Client: The target is a DUF1653 domain-containing protein, with this sequence: MNVLQEDRSMQLQPGLYRHYKGPQYRVFSVARHSETEEEVVFYQALYGDFGMWVRPLSMFLESVEVDGEHVPRFALVEAEPSLFSRT

The starting minibinder is: EDPLLRILREMVAETTDPEMIRQLIRMQRRFIENMKGVDSPRARRNKAALRAMIRRLERKLAALQ

Consultant: All the complexes here are modelled, and the binding outcomes drawn from them are predictions rather than measurements.

Client: Is M20E, in the binder's second helix, a neutral change for binding?

Consultant: No, it's predicted to be beneficial. The starting design has no reliable placement on the target, whereas this variant docks with E20 hydrogen-bonded to the backbone of target V3. Glutamate accepts such bonds far better than methionine, which may help it settle. This becomes the parent, the best design so far, on which new substitutions are made.

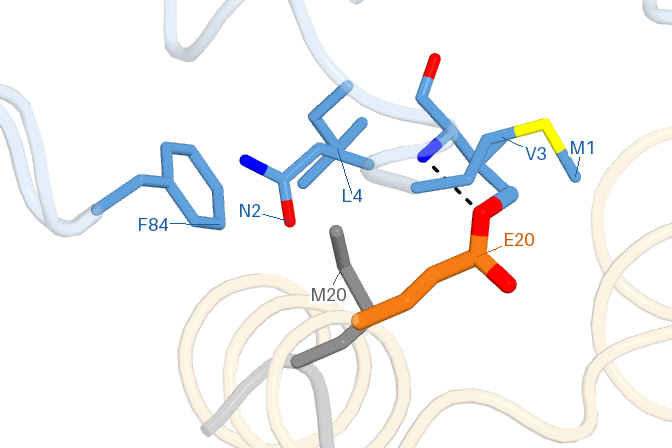
M20E near target V3, L4 and F84, with the old side chain gray, the new one orange and target residues blue. The close-ups each come from a single predicted structure, whose polar contacts are dashed; some don't hold up in repeat predictions, and the text doesn't count them.

Client: Would I7R+D17G help or hurt the interaction?

Consultant: Hurt, and badly, in the prediction. Binder I7, in the first helix, lies against target F42 and V54, while loop residue D17 has no lasting contact. The variant no longer docks convincingly. A charge on that hydrophobic patch is a plausible cause, though glycine could also loosen the loop. The parent stays.

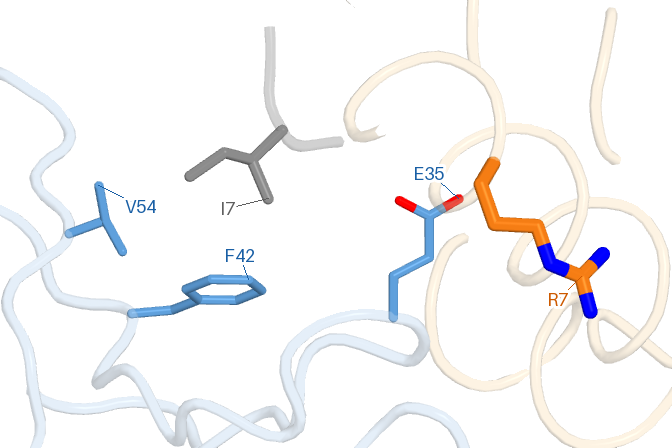
I7R near target E35, F42 and V54, with the variant laid onto the parent's pose.

Client: Is binding preserved in the L4V+A43P variant?

Consultant: Preserved and improved, by the modelling. In the first helix, V4 keeps leucine's contacts with target F42, M52 and W53 and adds V54. In the third, P43 rests against target D49, which alanine only grazed. Binder M35 also gains target F50, although binder D2 loses a hydrogen bond and V38 leaves target D49. Either substitution could be responsible, and both carry forward.

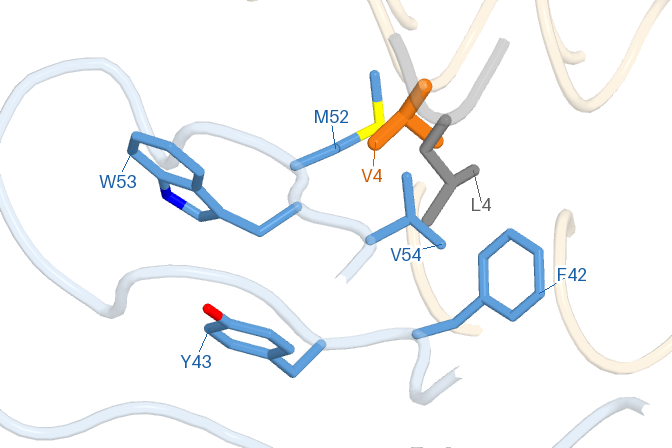
L4V beside target F42, M52, W53 and V54.

Client: Is R30I+F31L, in the second helix, neutral?

Consultant: No, it's predicted to be detrimental. Binder R30 forms a salt bridge with target E80, despite sitting near the positive target R26. Isoleucine gives that up, keeping target F28 and adding L83. L31 retains phenylalanine's contacts with target F28, Q44 and M52. Binder R26 and N34 also lose hydrogen bonds, so the cost could be polar contacts or leucine's fit. Neither is kept.

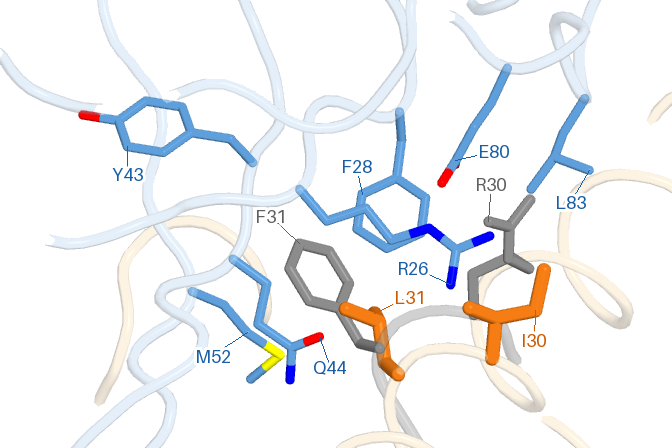
R30I+F31L among target R26, F28, Q44, M52, E80 and L83.

Client: Would E20Y+F31L help or hurt?

Consultant: It's expected to hurt. Binder E20 by now only brushes target V3 and L4, and tyrosine settles against target F84 instead. L31 keeps the same neighbours but loses the backbone hydrogen bond to target Q44. F31L is common to both setbacks, suggesting that branched leucine fills the site less well than a ring, but it is never tested alone. The parent stands.

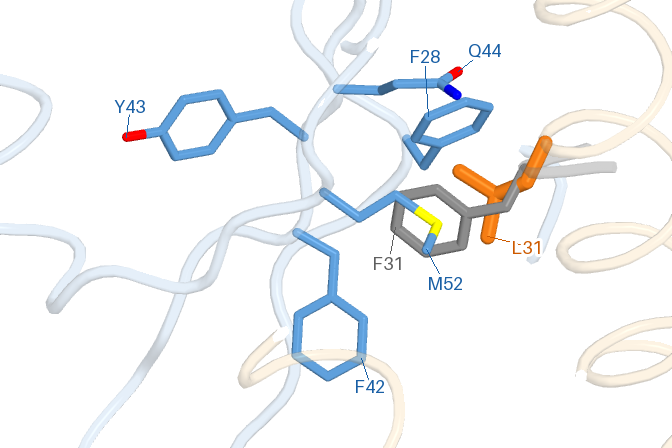
F31L near target F28, F42, Q44 and M52.

Client: Does binding hold up with L8H?

Consultant: No, predicted binding is reduced. Both side chains, in the first helix, touch target F42, and the binder even gains contacts elsewhere, so contacts don't explain it. Perhaps polar histidine is less comfortable than leucine when partly buried. L8 stays.

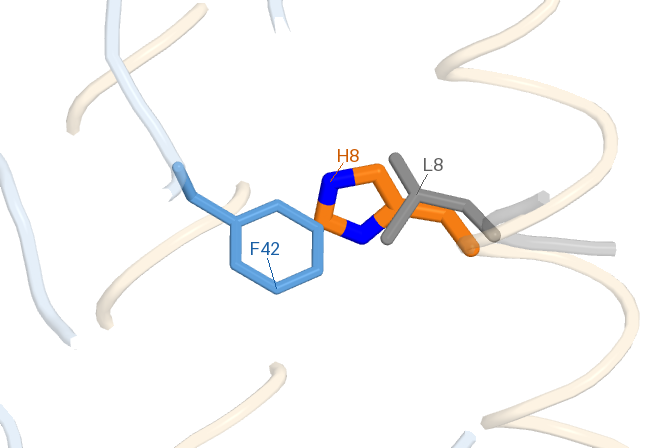
L8H beside target F42.

Client: Is E19R+R30M a neutral change?

Consultant: Yes, about neutral in the prediction. In the second helix, E19 has no stable partner and arginine just reaches target R86. M30 trades the salt bridge to target E80 for packing on L83, keeps F28, and removes the like charge near target R26. Those effects may cancel, so the bridge seems dispensable. The parent is unchanged.

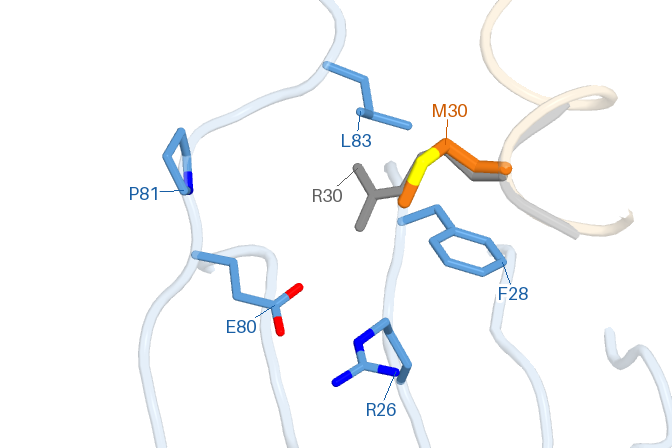
R30M near target R26, F28, E80 and L83.

Client: Would D2W+N34Y help or hurt?

Consultant: Hurt severely, the model suggests. Binder D2, near the chain's start, only skims target M52, but N34 in the second helix hydrogen-bonds to target R26 and Q44. With both aromatics, no dependable docking emerges. Tyrosine may be too large for that polar site, though tryptophan could share the blame. Both are dropped.

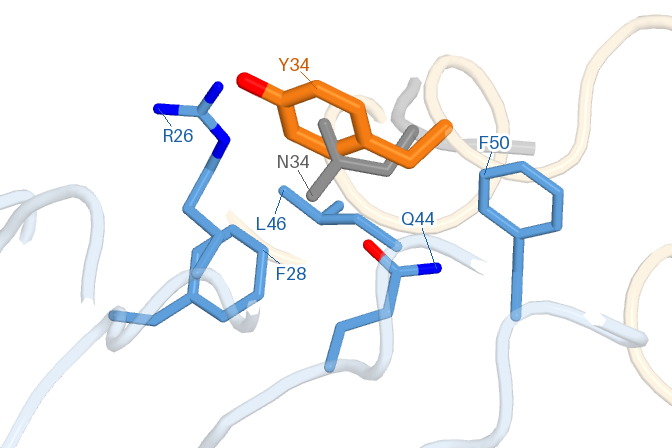
N34Y near target R26, F28, Q44, L46 and F50.

Client: Is binding preserved with I7L+F31M?

Consultant: Preserved and improved, as predicted. Binder L7 keeps isoleucine's contact with target V54 and also reaches M1 and F42. M31 packs less against target Q44 but retains the backbone hydrogen bond to it, along with F28 and M52. Binder R30 loses its salt bridge and its nearby like charge. Wider hydrophobic coverage by leucine or methionine's flexibility might explain the gain. This is the new parent.

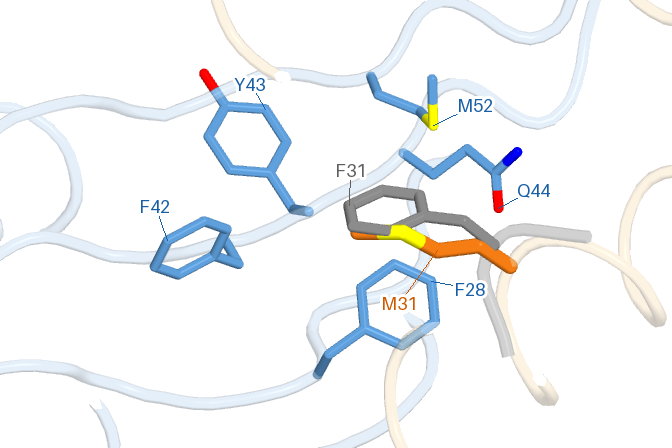
F31M among target F28, F42, Q44 and M52.

Client: Is E14L neutral for binding?

Consultant: No, it's computed to be detrimental. E14, in the first helix, only grazes target M1, and leucine finds no lasting partner. So small a contact change explains little, though an exposed position may simply suit a charged residue better. E14 stays.

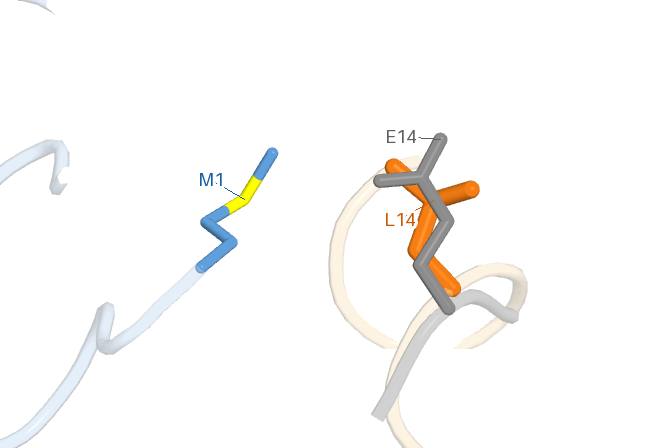
E14L near target M1.

Client: Would V4L+Q23F help or hurt?

Consultant: Help, by a large predicted margin. Restored binder L4 keeps target M52, W53 and V54, picks up F42, and forms a backbone-to-backbone hydrogen bond with M52. In the second helix, Q23 lay against target L4 and F84, whereas F23 covers target S29, L83 and F84. An aromatic ring plausibly suits that largely hydrophobic patch better than an amide. The credit can't be divided, and both enter the parent.

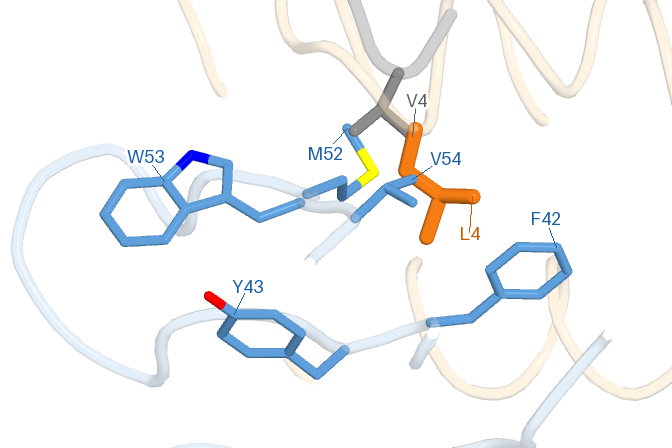
V4L against target F42, M52, W53 and V54.

Client: Is binding preserved in L4W+V38L?

Consultant: No, it's predicted to weaken. Binder loop residue 38 touches target F50 either way. W4, however, leaves target F42, W53 and V54 for D49 and G51, keeping M52 and hydrogen-bonding to D49. Both binder residues 2 and 4 lose their hydrogen bonds to the target M52 backbone. Tryptophan is probably too bulky for leucine's site, shifting the pose. The parent remains.

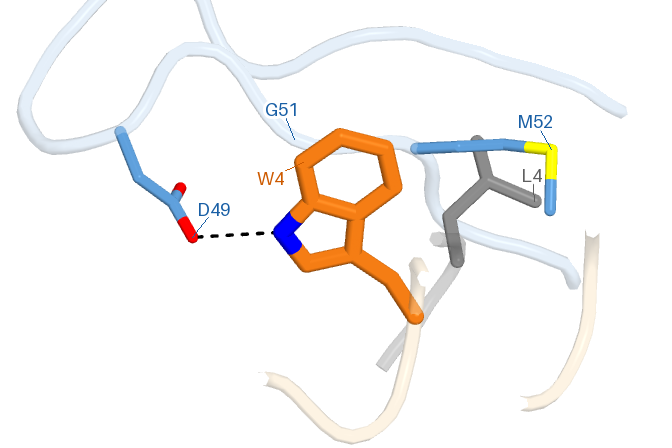
L4W near target D49, G51 and M52, with the old binder laid onto the new pose.

Client: Is L7V+E20M a neutral change?

Consultant: Yes, essentially neutral as modelled. The shorter binder V7 loses target M1 but holds F42. M20 packs against target F84, where glutamate only brushed V3. These may offset each other, and glutamate's early benefit doesn't appear to make it essential here. Neither is adopted.

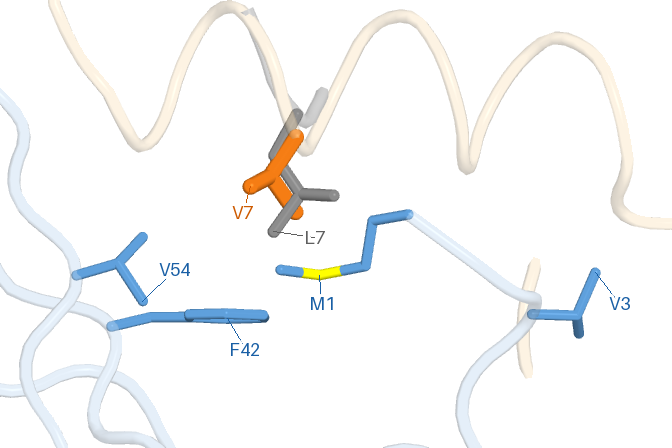
L7V near target M1, V3, F42 and V54.

Client: Would F23M+M27F help or hurt?

Consultant: Hurt, with a large predicted loss. Binder M23 keeps target F84 but exchanges S29 and L83 for target L4. F27, a turn along the helix, touches target F28, F42 and L83 just as methionine did, yet binder M11 loses target F42 and binder R26 stops packing on target L83. The ring may be missed at 23, crowd the interface at 27, or both. The parent keeps its arrangement.

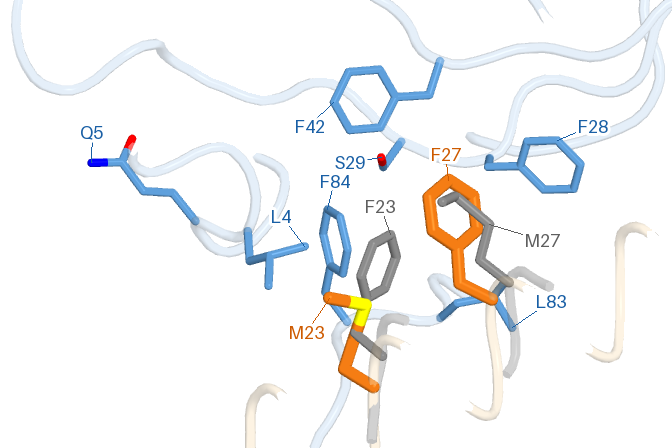
F23M+M27F among target L4, F28, S29, F42, L83 and F84.

Client: Is binding preserved with E19S+R26Q?

Consultant: Yes, essentially preserved in the prediction. Binder S19 only skims target Q5 and F84, where glutamate had no steady partner. Binder R26 hydrogen-bonds to the target L83 backbone and packs against L83 and R86, while glutamine hardly reaches either. Those contacts seem to matter little, unless serine compensates. The parent is retained.

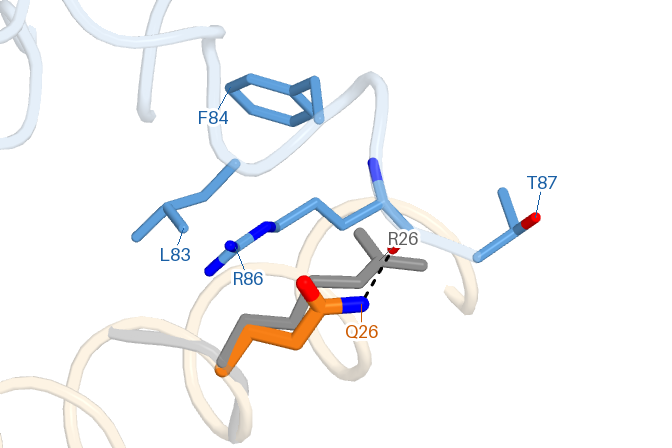
R26Q near target L83, F84 and R86.

Client: Is P3E+V38H neutral?

Consultant: Yes, predicted binding barely moves. At the start of the first helix, P3 rests on target W53. Glutamate lies against V54 instead, and binder D2 takes over W53. H38 meets target F50 as valine did. Both positions appear tolerant, but the substitutions aren't carried forward.

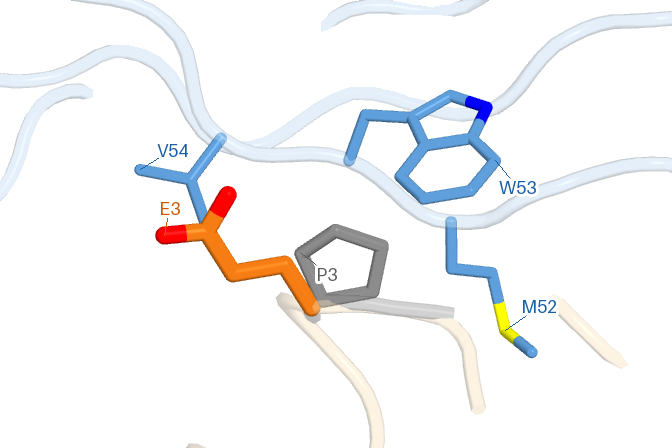
P3E near target M52, W53 and V54.

Client: Would D17E+N34H help or hurt?

Consultant: Neither, really, by the prediction. Binder residue 17 stays clear of the target. H34 keeps asparagine's hydrogen bonds to target R26 and Q44 and its packing on R26 and L46, while also pressing against F28 and Q44. Histidine's compact polar ring can apparently do asparagine's job. The parent stays.

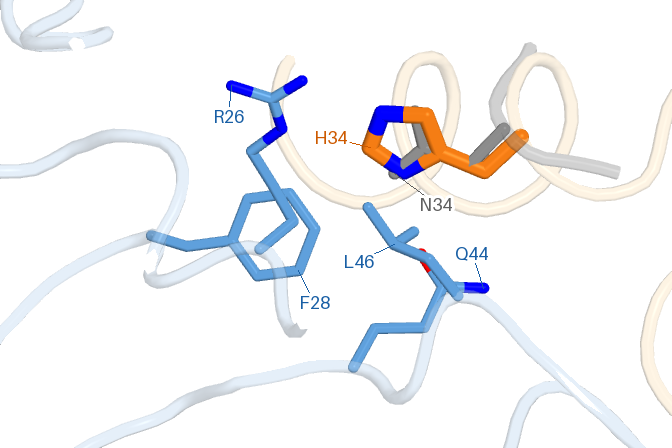
N34H among target R26, F28, Q44 and L46.

Client: Which design is best overall?

Consultant: The parent that emerges from V4L+Q23F. It differs from the start by I7L+M20E+Q23F+F31M+A43P, with position 4 back to leucine. Its predicted binding is far better, and its interface is modelled with confidence.

Its sequence is: EDPLLRLLREMVAETTDPEEIRFLIRMQRRMIENMKGVDSPRPRRNKAALRAMIRRLERKLAALQ

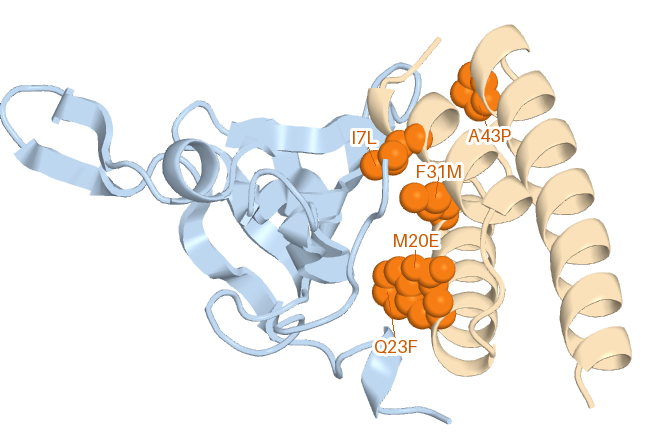
The whole final complex, with the target pale blue, the binder pale orange and side chains that differ from the start as orange spheres.

Client: What does this target want from a binder?

Consultant: The predictions favor hydrophobic coverage of the strand surface formed by target F28, F42, M52, W53 and V54. The binder's first helix supplies leucine at 4, a moderate aliphatic side chain at 7, and M11, with binder D2 and L4 hydrogen-bonding to the target M52 backbone. Leucine is preferred to histidine at 8. From the second helix, the favored arrangement is phenylalanine at 23, against target L83 and F84, with flexible methionines at 27 and 31.

Binder position 34 suits a compact hydrogen-bonding side chain, asparagine or histidine, facing target R26 and Q44. Binder M35, V38 and P43 cover the target's D49 and F50 loop. Binder positions 3, 19, 26, 30 and 38 accept some variation.

The predictions argue against histidine at binder position 8 and leucine at 14. With less certainty, since these come in pairs, they also disfavor arginine at 7, tryptophan at 4, leucine at 31, tyrosine at 34, and moving the aromatic ring from 23 to 27.